Q: A tyrosine on the target's C-terminal helix sits in the middle of this site. The target is profilin, an actin-binding protein, from Oncorhynchus: MAWDGYITNLMAGTPPFVQEAAICGSDAGKESVWAATPGGQLAGVTVAEIKAMMSLDRSPLFASGLHLGGNKCTVLRDNLHTEEDNTLDVKMRPTATDPLSYSITIAKTVQTLIIVKGMKDIPGGKINIKASDMKTYLRKNGY

The starting minibinder has 72 residues: NNAGSAADDAGLSPAERFDRLRREFNQSLRRQKGLSPDLPEEVAAALIENMSFEEFFRLYDEFLKERAARAQ

Predicted starting complex, target first:
């Protein structure tokens, strides 16, 4: 499957502004990372983390936040299950090895979650547009 | 799926394999567009930014076919 090409497309830019990306299968019972930027945090997204993002109960996300690859994120705006939007904007918290925080958008398609993580100081709106455009394409093609 | 990766990518880390695949695609893209292989990587990035997803994935599929043929 050409899912690595989707990662290449998401990371393209002049200059680049996407630090890493992932596409995850989101169907219940089939959750997994289909492709991700190698060596990044998103390559480590777990089944439990995918299930947490997909849950219909949204309150834990606001009470406890979200983990991606074991790294805590603060939820800024949750429209993942909102028709005509289907995006979740979060901010990845600093870690022991990286004192910066990064904007991340998760976009839901029919079968996938598209996760895009911005570089230092990239506005969340720019990251949301990147994820949303690919979401629209995948949905158009039955994904 | 293990298209060429076991034979051609032995000893490569996942990051090295991804980077090799990306570089190979950039070369294929330049060939498909009739461009010099010596142009900087920004040219490939600019081409990608300016093409539709449909065109990008058609070219990427052609690249994968070329790659599979070479592995034979």
């Amino acid at each position: 499957m050409a899912w690595d090409g989707y990662i290449t497309n998401l990371m393209a830019g002049t200059p680049p502004f996407v630090q890493e990306a992932a596409i995850c299968g989101s169907d219940a019972g089939k959750e997994s990372v289909w492709a991700a930027t190698p060596g990044g945090q998103l390559a480590g997204v777990t089944v439990a983390e995918i299930k947490a993002m997909m849950s219909l109960d949204r309150s834990p996300l606001f009470a406890s936040g979200l983990h991606l690859g074991g790294n805590k994120c603060t939820v800024l705006r949750d429209n993942l299950h909102t028709e005509e939007d289907n995006t979740l904007d979060v901010k990845m918290r600093p870690t022991a090895t990286d004192p910066l925080s990064y904007s991340i958008t998760i976009a839901k398609t029919v079968q996938t979650l598209i996760i895009v993580k911005g570089m230092k100081d990239i506005p969340g709106g720019k990251i949301n547009i990147k994820a949303s455009d690919m979401k629209t394409y995948l949905r158009k093609n039955g994904y | 799926n293990n298209a060429g990766s076991a034979a051609d990518d032995a000893g490569l880390s996942p990051a090295e394999r991804f980077d090799r695949l990306r570089r190979e695609f950039n070369q294929s893209l330049r060939r498909q567009k009739g461009l010099s292989p010596d142009l900087p990587e920004e040219v490939a990035a600019a081409l990608i930014e300016n093409m539709s997803f449909e065109e990008f994935f058609r070219l990427y599929d052609e690249f994968l076919k070329e790659r599979a043929a070479r592995a034979q």

How do they meet?

A: That tyrosine, Tyr137, and the nearby Met134 lie against Phe53 and Phe57 of the binder's third helix, while the binder's Glu54 forms a salt bridge with target Lys140. All three binder helices touch the target's N-terminal helix, and the binder's Glu49 hydrogen-bonds to Thr14 in the target loop that follows it. Every structure and every effect on binding here is computed, not measured.

Q: What does Arg22Gln, in the binder's first helix, do?

A: It is expected to enhance affinity greatly. The arginine only grazes target Thr8, whereas the glutamine rests against it and forms a hydrogen bond. The binder's Phe56 gains contact with Thr8 too. A shorter, neutral amide seems well matched to the threonine's hydroxyl. This becomes the working design.

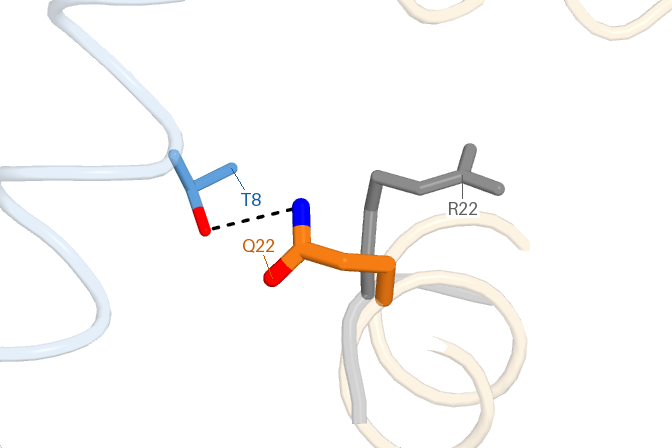
Arg22Gln beside target Thr8, with the old side chain in gray, the new one in orange and target residues in blue. Dashes in these pictures mark polar contacts in a single prediction; the text counts only contacts that most of the models share.

Q: What about Ala15Val in the first helix with Tyr60Arg in the third?

A: Predicted affinity is far lower, and both are dropped. Ala15 brushes target Pro38, and Tyr60 lies over target Gly5, where the lack of a side chain leaves room for a flat ring. Arginine may cover that spot poorly, but the variant has no reliable docked structure, and either swap could be responsible.

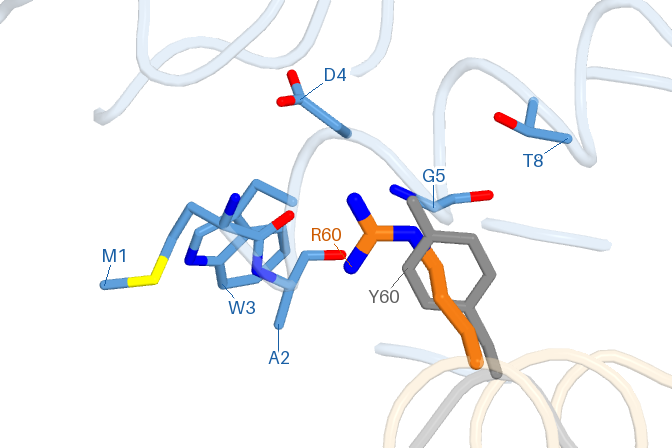
Tyr60Arg, with the variant laid onto the earlier design's pose, near target Met1 through Gly5 and Thr8.

Q: How does Asn1Ser, at the binder's tip, fare together with Gln22Arg?

A: Predicted binding is reduced, so the working design stands. Neither residue at position 1 makes lasting contact with the target. Restoring arginine removes the hydrogen bond and packing with target Thr8, and the binder's Phe56 loses Thr8 as well. This mirrors the first design, which points to position 22 as the likely cause.

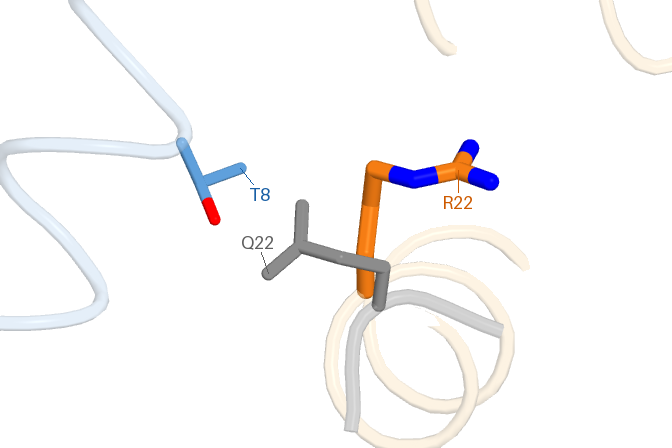
Gln22Arg next to target Thr8.

Q: And Gln22Pro with Phe56Tyr, in the third helix?

A: The pair is expected to reduce affinity sharply and is set aside, with no dependable binding mode emerging. Proline cannot reproduce the glutamine's hydrogen bond to target Thr8, and it tends to disrupt helices. Tyrosine adds a hydroxyl to a ring that sits against target Gly5, Thr8 and Asn9. Their separate effects are unknown.

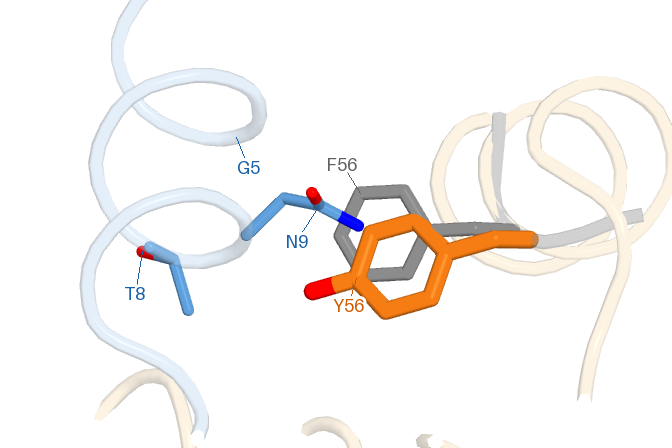
Phe56Tyr among target Gly5, Thr8 and Asn9.

Q: What happens with Ala3Asp, in the binder's N-terminal tail, and Phe53Ala?

A: Predicted binding is greatly reduced, with no convincing complex, and neither is kept. Ala3 has no stable target contact. Phe53, however, spans two target helices, touching Asn9 on one and Asp133, Met134 and Tyr137 on the other. A methyl group cannot fill that space, making Phe53Ala the likelier cause, though it is not tested alone.

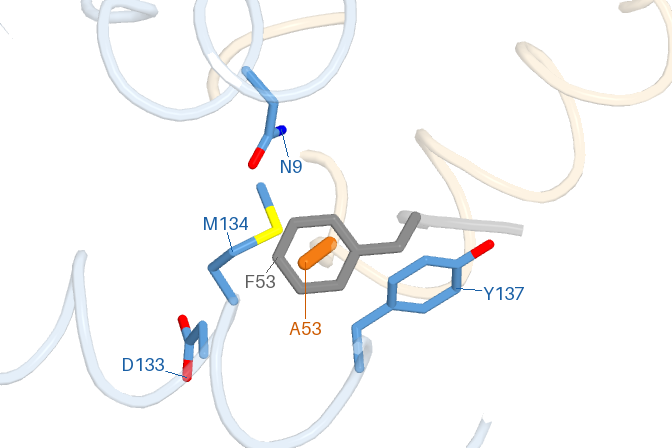
Phe53Ala facing target Asn9, Asp133, Met134 and Tyr137.

Q: Suppose the third helix takes Glu54Arg and Phe57Arg.

A: Predicted affinity falls steeply, and both are discarded. Glu54 lies against target Tyr137 and pairs with Lys140, while Phe57 nestles among target Gly5, Tyr6, Met134 and Tyr137. The arginines would put one positive charge beside the lysine and another in a largely nonpolar patch. Either could hurt, and the variant's placement is too uncertain to tell.

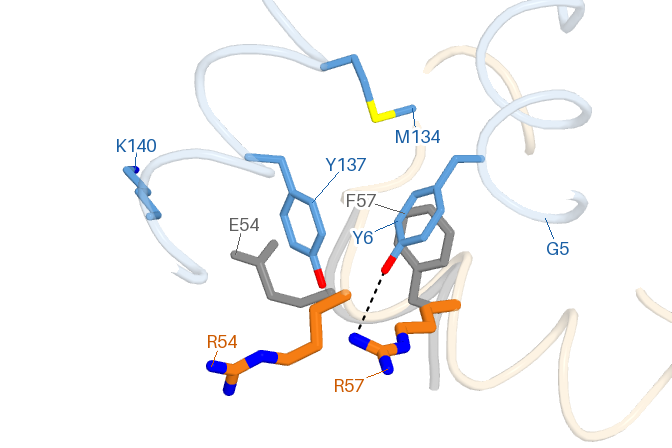
Glu54Arg and Phe57Arg near target Gly5, Tyr6, Met134, Tyr137 and Lys140.

Q: What does Gln22Leu do by itself?

A: It is expected to reduce affinity severely, so glutamine stays. Leucine is similar in size and suits a helix, but it cannot hydrogen-bond to target Thr8, and no trustworthy docking results. This suggests that the position needs a well-placed polar group as well as bulk.

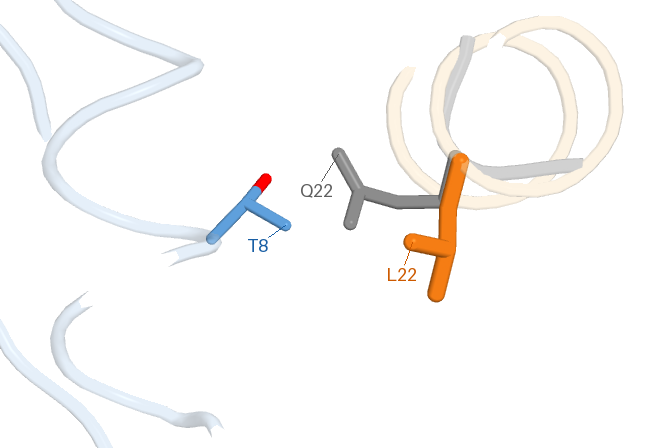
Gln22Leu alongside target Thr8.

Q: How about Phe18Leu, also in the first helix?

A: Predicted binding is much reduced, and the swap is rejected. The phenylalanine rests on target Ile7 and Pro38, a nonpolar patch where a helix and a loop come together. With leucine, the binder finds no well-defined position. A smaller, branched side chain probably covers the patch less well than a broad ring.

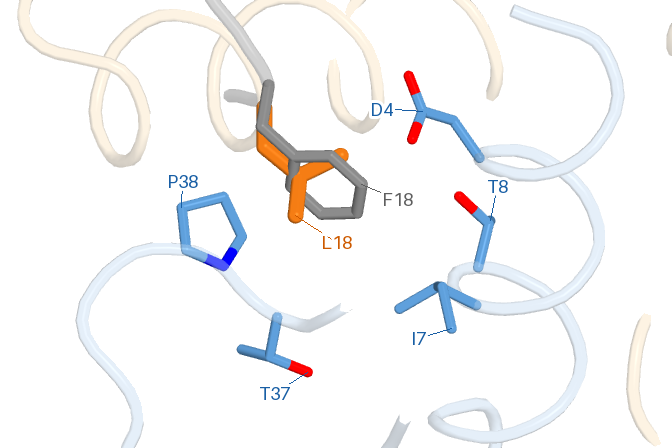
Phe18Leu near target Asp4, Ile7, Thr8, Thr37 and Pro38.

Q: And Phe57Thr alone?

A: Predicted affinity is far lower, so Phe57 remains. The threonine hydrogen-bonds to target Tyr137 and touches target Met1, but the ring's packing against Gly5, Tyr6, Met134 and Tyr137 is gone. One new hydrogen bond apparently cannot repay the loss of so much buried surface.

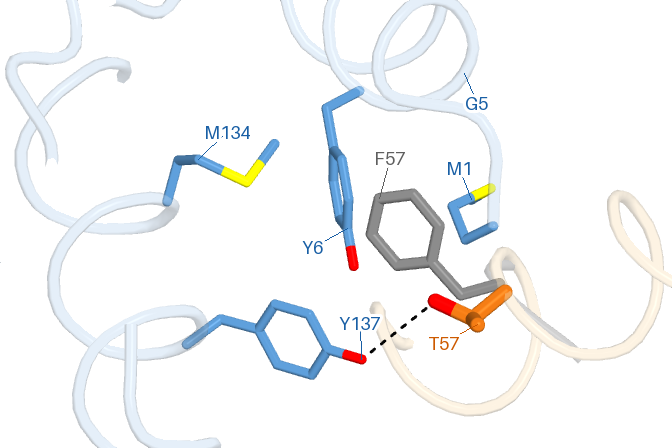
Phe57Thr with target Met1, Gly5, Tyr6, Met134 and Tyr137.

Q: What comes of Arg30Tyr, farther along the first helix?

A: Predicted binding is improved, and the swap joins the working design. Neither side chain makes lasting contact with the target, and elsewhere the binder's Phe57 loses its contact with target Gly5. The contacts do not explain the gain, though an effect on the binder's own fold is possible.

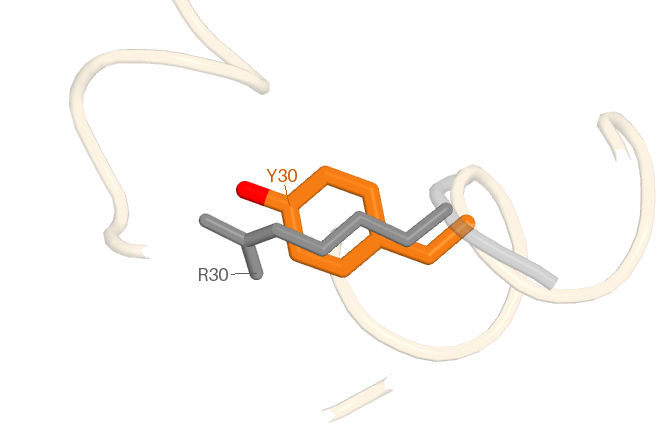
Arg30Tyr, with no target residue close enough to be drawn.

Q: With Tyr30 in place, what does Phe18Leu do?

A: Predicted affinity is again far lower, and the working design keeps its phenylalanine. Here the ring touches target Asp4 as well as Ile7 and Pro38, while the leucine variant has no credible bound arrangement. The same result in both backgrounds suggests that being hydrophobic is not enough at this position.

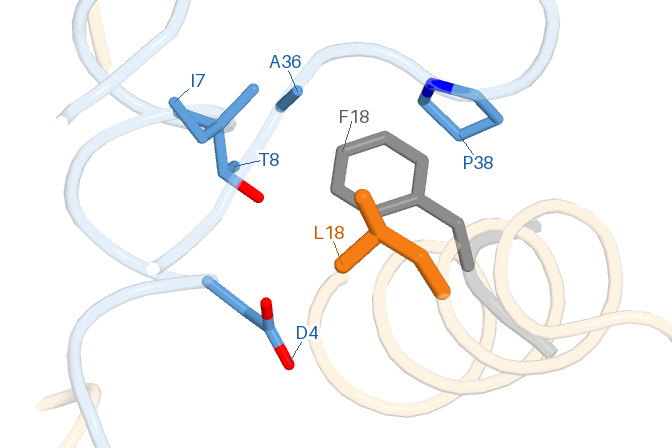
Phe18Leu beside target Asp4, Ile7, Thr8, Ala36 and Pro38.

Q: What about Ile48Val, in the second helix, with Glu54Asp?

A: Predicted binding is essentially unchanged, and the pair is not adopted. Valine touches target Asn9 and Ala12 just as isoleucine does. Aspartate gives up the packing on target Tyr137 and the salt bridge to Lys140, but hydrogen-bonds to Tyr137 instead. The salt bridge thus looks replaceable, at least in this combination.

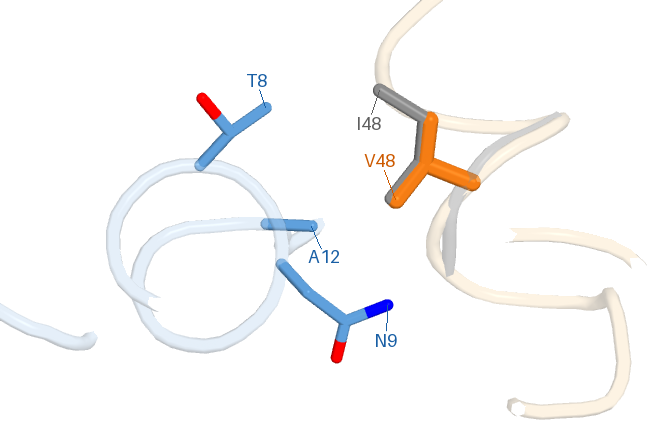
Ile48Val against target Thr8, Asn9 and Ala12.

Q: Does Glu49Asp, in the second helix, make a difference?

A: Predicted affinity stays about level, so the working design is left as it is. Both acids touch target Gly13 and hydrogen-bond to Thr14. The shorter aspartate loses an additional bond to the Thr14 backbone, which seems to matter little.

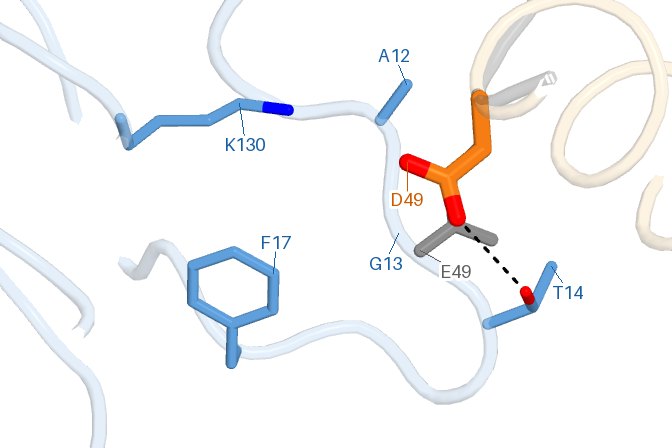
Glu49Asp near target Ala12, Gly13, Thr14, Phe17 and Lys130.

Q: And Glu49Leu together with its neighbor, Asn50Gln?

A: They are expected to enhance affinity, and both enter the working design. Leucine trades the hydrogen bonds to target Thr14 for packing along Ala12, Gly13 and Thr14. Position 50 makes no persistent target contact before or after. Elsewhere, the binder's Phe57 regains target Gly5, and its Leu64 loses target Ala2. Nonpolar cover may suit this loop of small residues, but the leucine's share of the gain is not isolated.

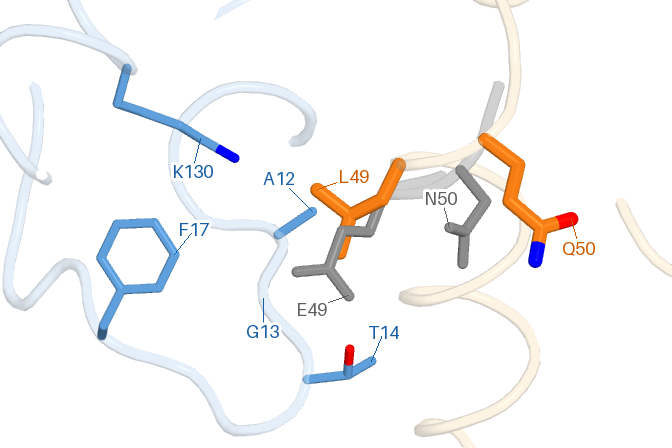
Glu49Leu and Asn50Gln, with target Ala12, Gly13, Thr14, Phe17 and Lys130.

Q: What follows from Asn26Leu and Ser28Tyr in the first helix?

A: Predicted affinity is higher, and both are carried forward. Neither position holds a contact with the target, before or after. The interface shifts, however: the binder's Ala15 settles on target Pro38 and its Phe18 on target Asp4, while its Phe56 and Phe57 leave target Gly5, and Phe56 also leaves Thr8. The swaps may alter how the binder's helices sit, but these mixed changes give no clear explanation.

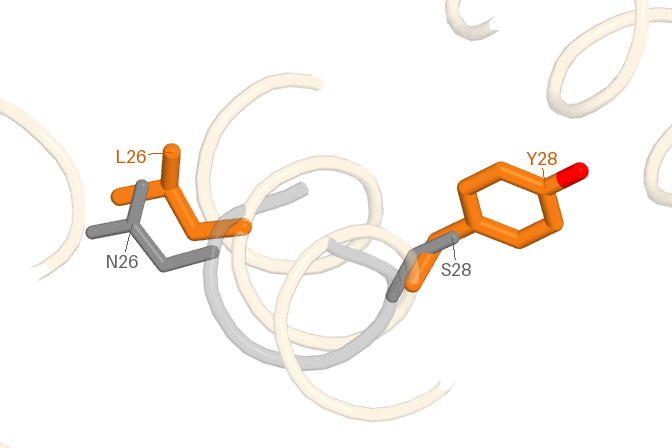
Asn26Leu and Ser28Tyr, with no target residue near enough to be drawn.

Q: How does Phe53Tyr fare?

A: Predicted binding is heavily reduced, and phenylalanine is retained. Tyrosine touches the same target residues, Asn9, Asp133, Met134 and Tyr137, and the binder's Phe57 even recovers target Gly5. The contacts therefore do not account for the loss. The added hydroxyl may be crowded, or buried without a hydrogen-bond partner.

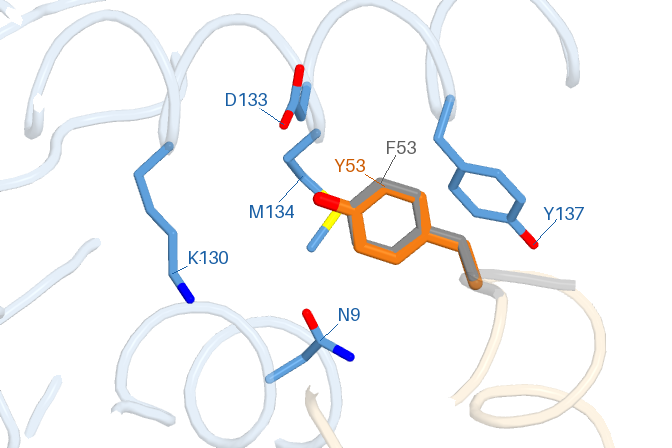
Phe53Tyr amid target Asn9, Lys130, Asp133, Met134 and Tyr137.

Q: What about Ala45Gln, in the second helix, with Phe56Ile?

A: Predicted affinity is much lower, so neither is taken up. Glutamine rests on target Ala12, where alanine only skims the loop, but isoleucine hardly reaches target Asn9, which the phenylalanine covers. The binder's Phe57 picks up Asn9, and its Tyr60 picks up target Ala2. Losing the ring is a plausible cause, although the glutamine could also contribute.

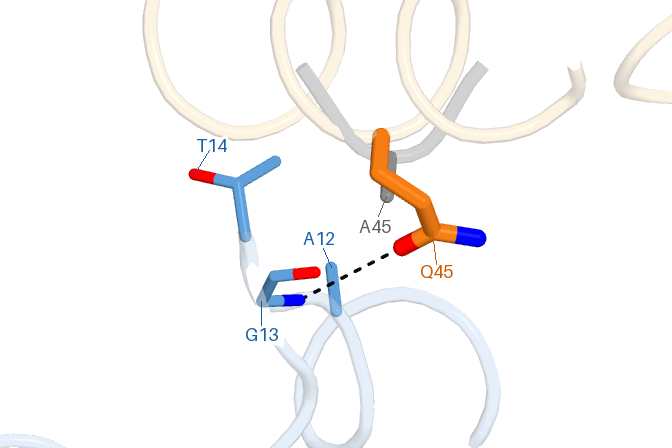
Ala45Gln beside target Ala12, Gly13 and Thr14.

Q: And Gln22Ser with Glu54Ser?

A: These are expected to reduce affinity by a large margin, and the working design is unaltered. Ser22 scarcely reaches target Thr8 and makes no hydrogen bond to it. Ser54 only brushes target Tyr137 and has no salt bridge to Lys140. The binder's Phe56 regains target Gly5, but both serines appear too short for their partners, and the loss cannot be divided between them.

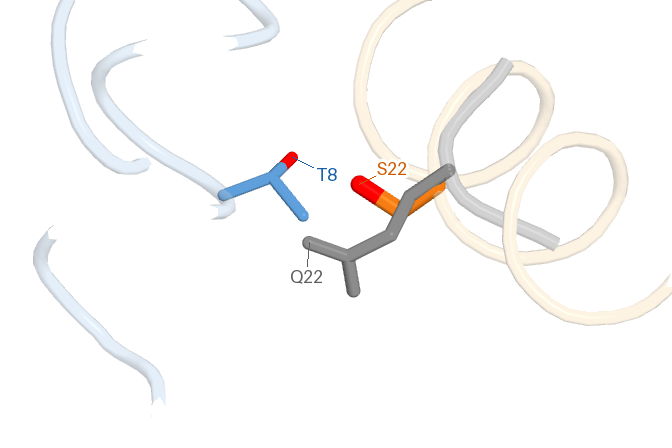
Gln22Ser near target Thr8.

Q: What does Phe18Tyr do?

A: Predicted binding is reduced, and the swap is not kept. Tyrosine still lies on target Ile7 and Pro38 but loses Asp4, while the binder's Phe56 regains target Thr8 and its Phe57 regains target Gly5. The penalty is milder than with leucine, suggesting that this patch prefers an aromatic ring, ideally one without a hydroxyl.

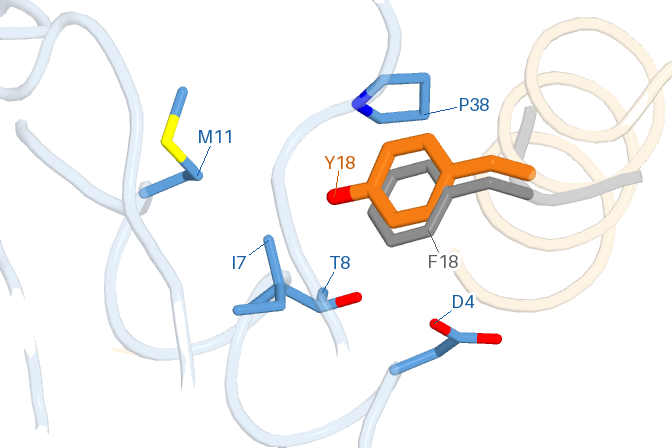
Phe18Tyr with target Asp4, Ile7, Thr8, Met11 and Pro38.

Q: Which design is best overall?

A: It is the working design carrying Arg22Gln, Asn26Leu, Ser28Tyr, Arg30Tyr, Glu49Leu and Asn50Gln. Its predicted affinity is far higher than that of the start, and its interface is modelled with confidence. Its sequence is: NNAGSAADDAGLSPAERFDRLQREFLQYLYRQKGLSPDLPEEVAAALILQMSFEEFFRLYDEFLKERAARAQ

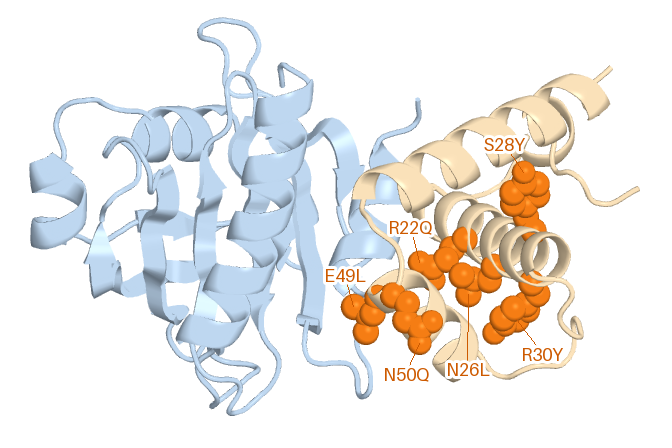
The whole final complex, with the target in pale blue, the binder in pale orange and the side chains that differ from the start as orange spheres.

Q: So what does this target want from a binder?

A: The predictions favor phenylalanine at binder position 18, over target Ile7 and Pro38, and at positions 53 and 57, against target Met134 and Tyr137. They also favor glutamine at 22, with the length and polarity to hydrogen-bond to target Thr8. Rings at binder positions 56 and 60, over target Asn9 and Gly5, look worth keeping, though they are changed only in paired swaps.

There appears to be more freedom at the edges. Binder position 48 accepts isoleucine or valine, and 54 accepts either acid near target Tyr137. Position 49 accepts an acid or leucine against the target's Ala12 to Thr14 loop, with leucine favored in the company of Gln50. Larger hydrophobic residues at 26, 28 and 30 accompany better predicted binding without touching the target.

The predictions argue against shrinking the central rings, adding a hydroxyl at 18 or especially 53, placing arginines together at 54 and 57, or giving up the glutamine that meets target Thr8.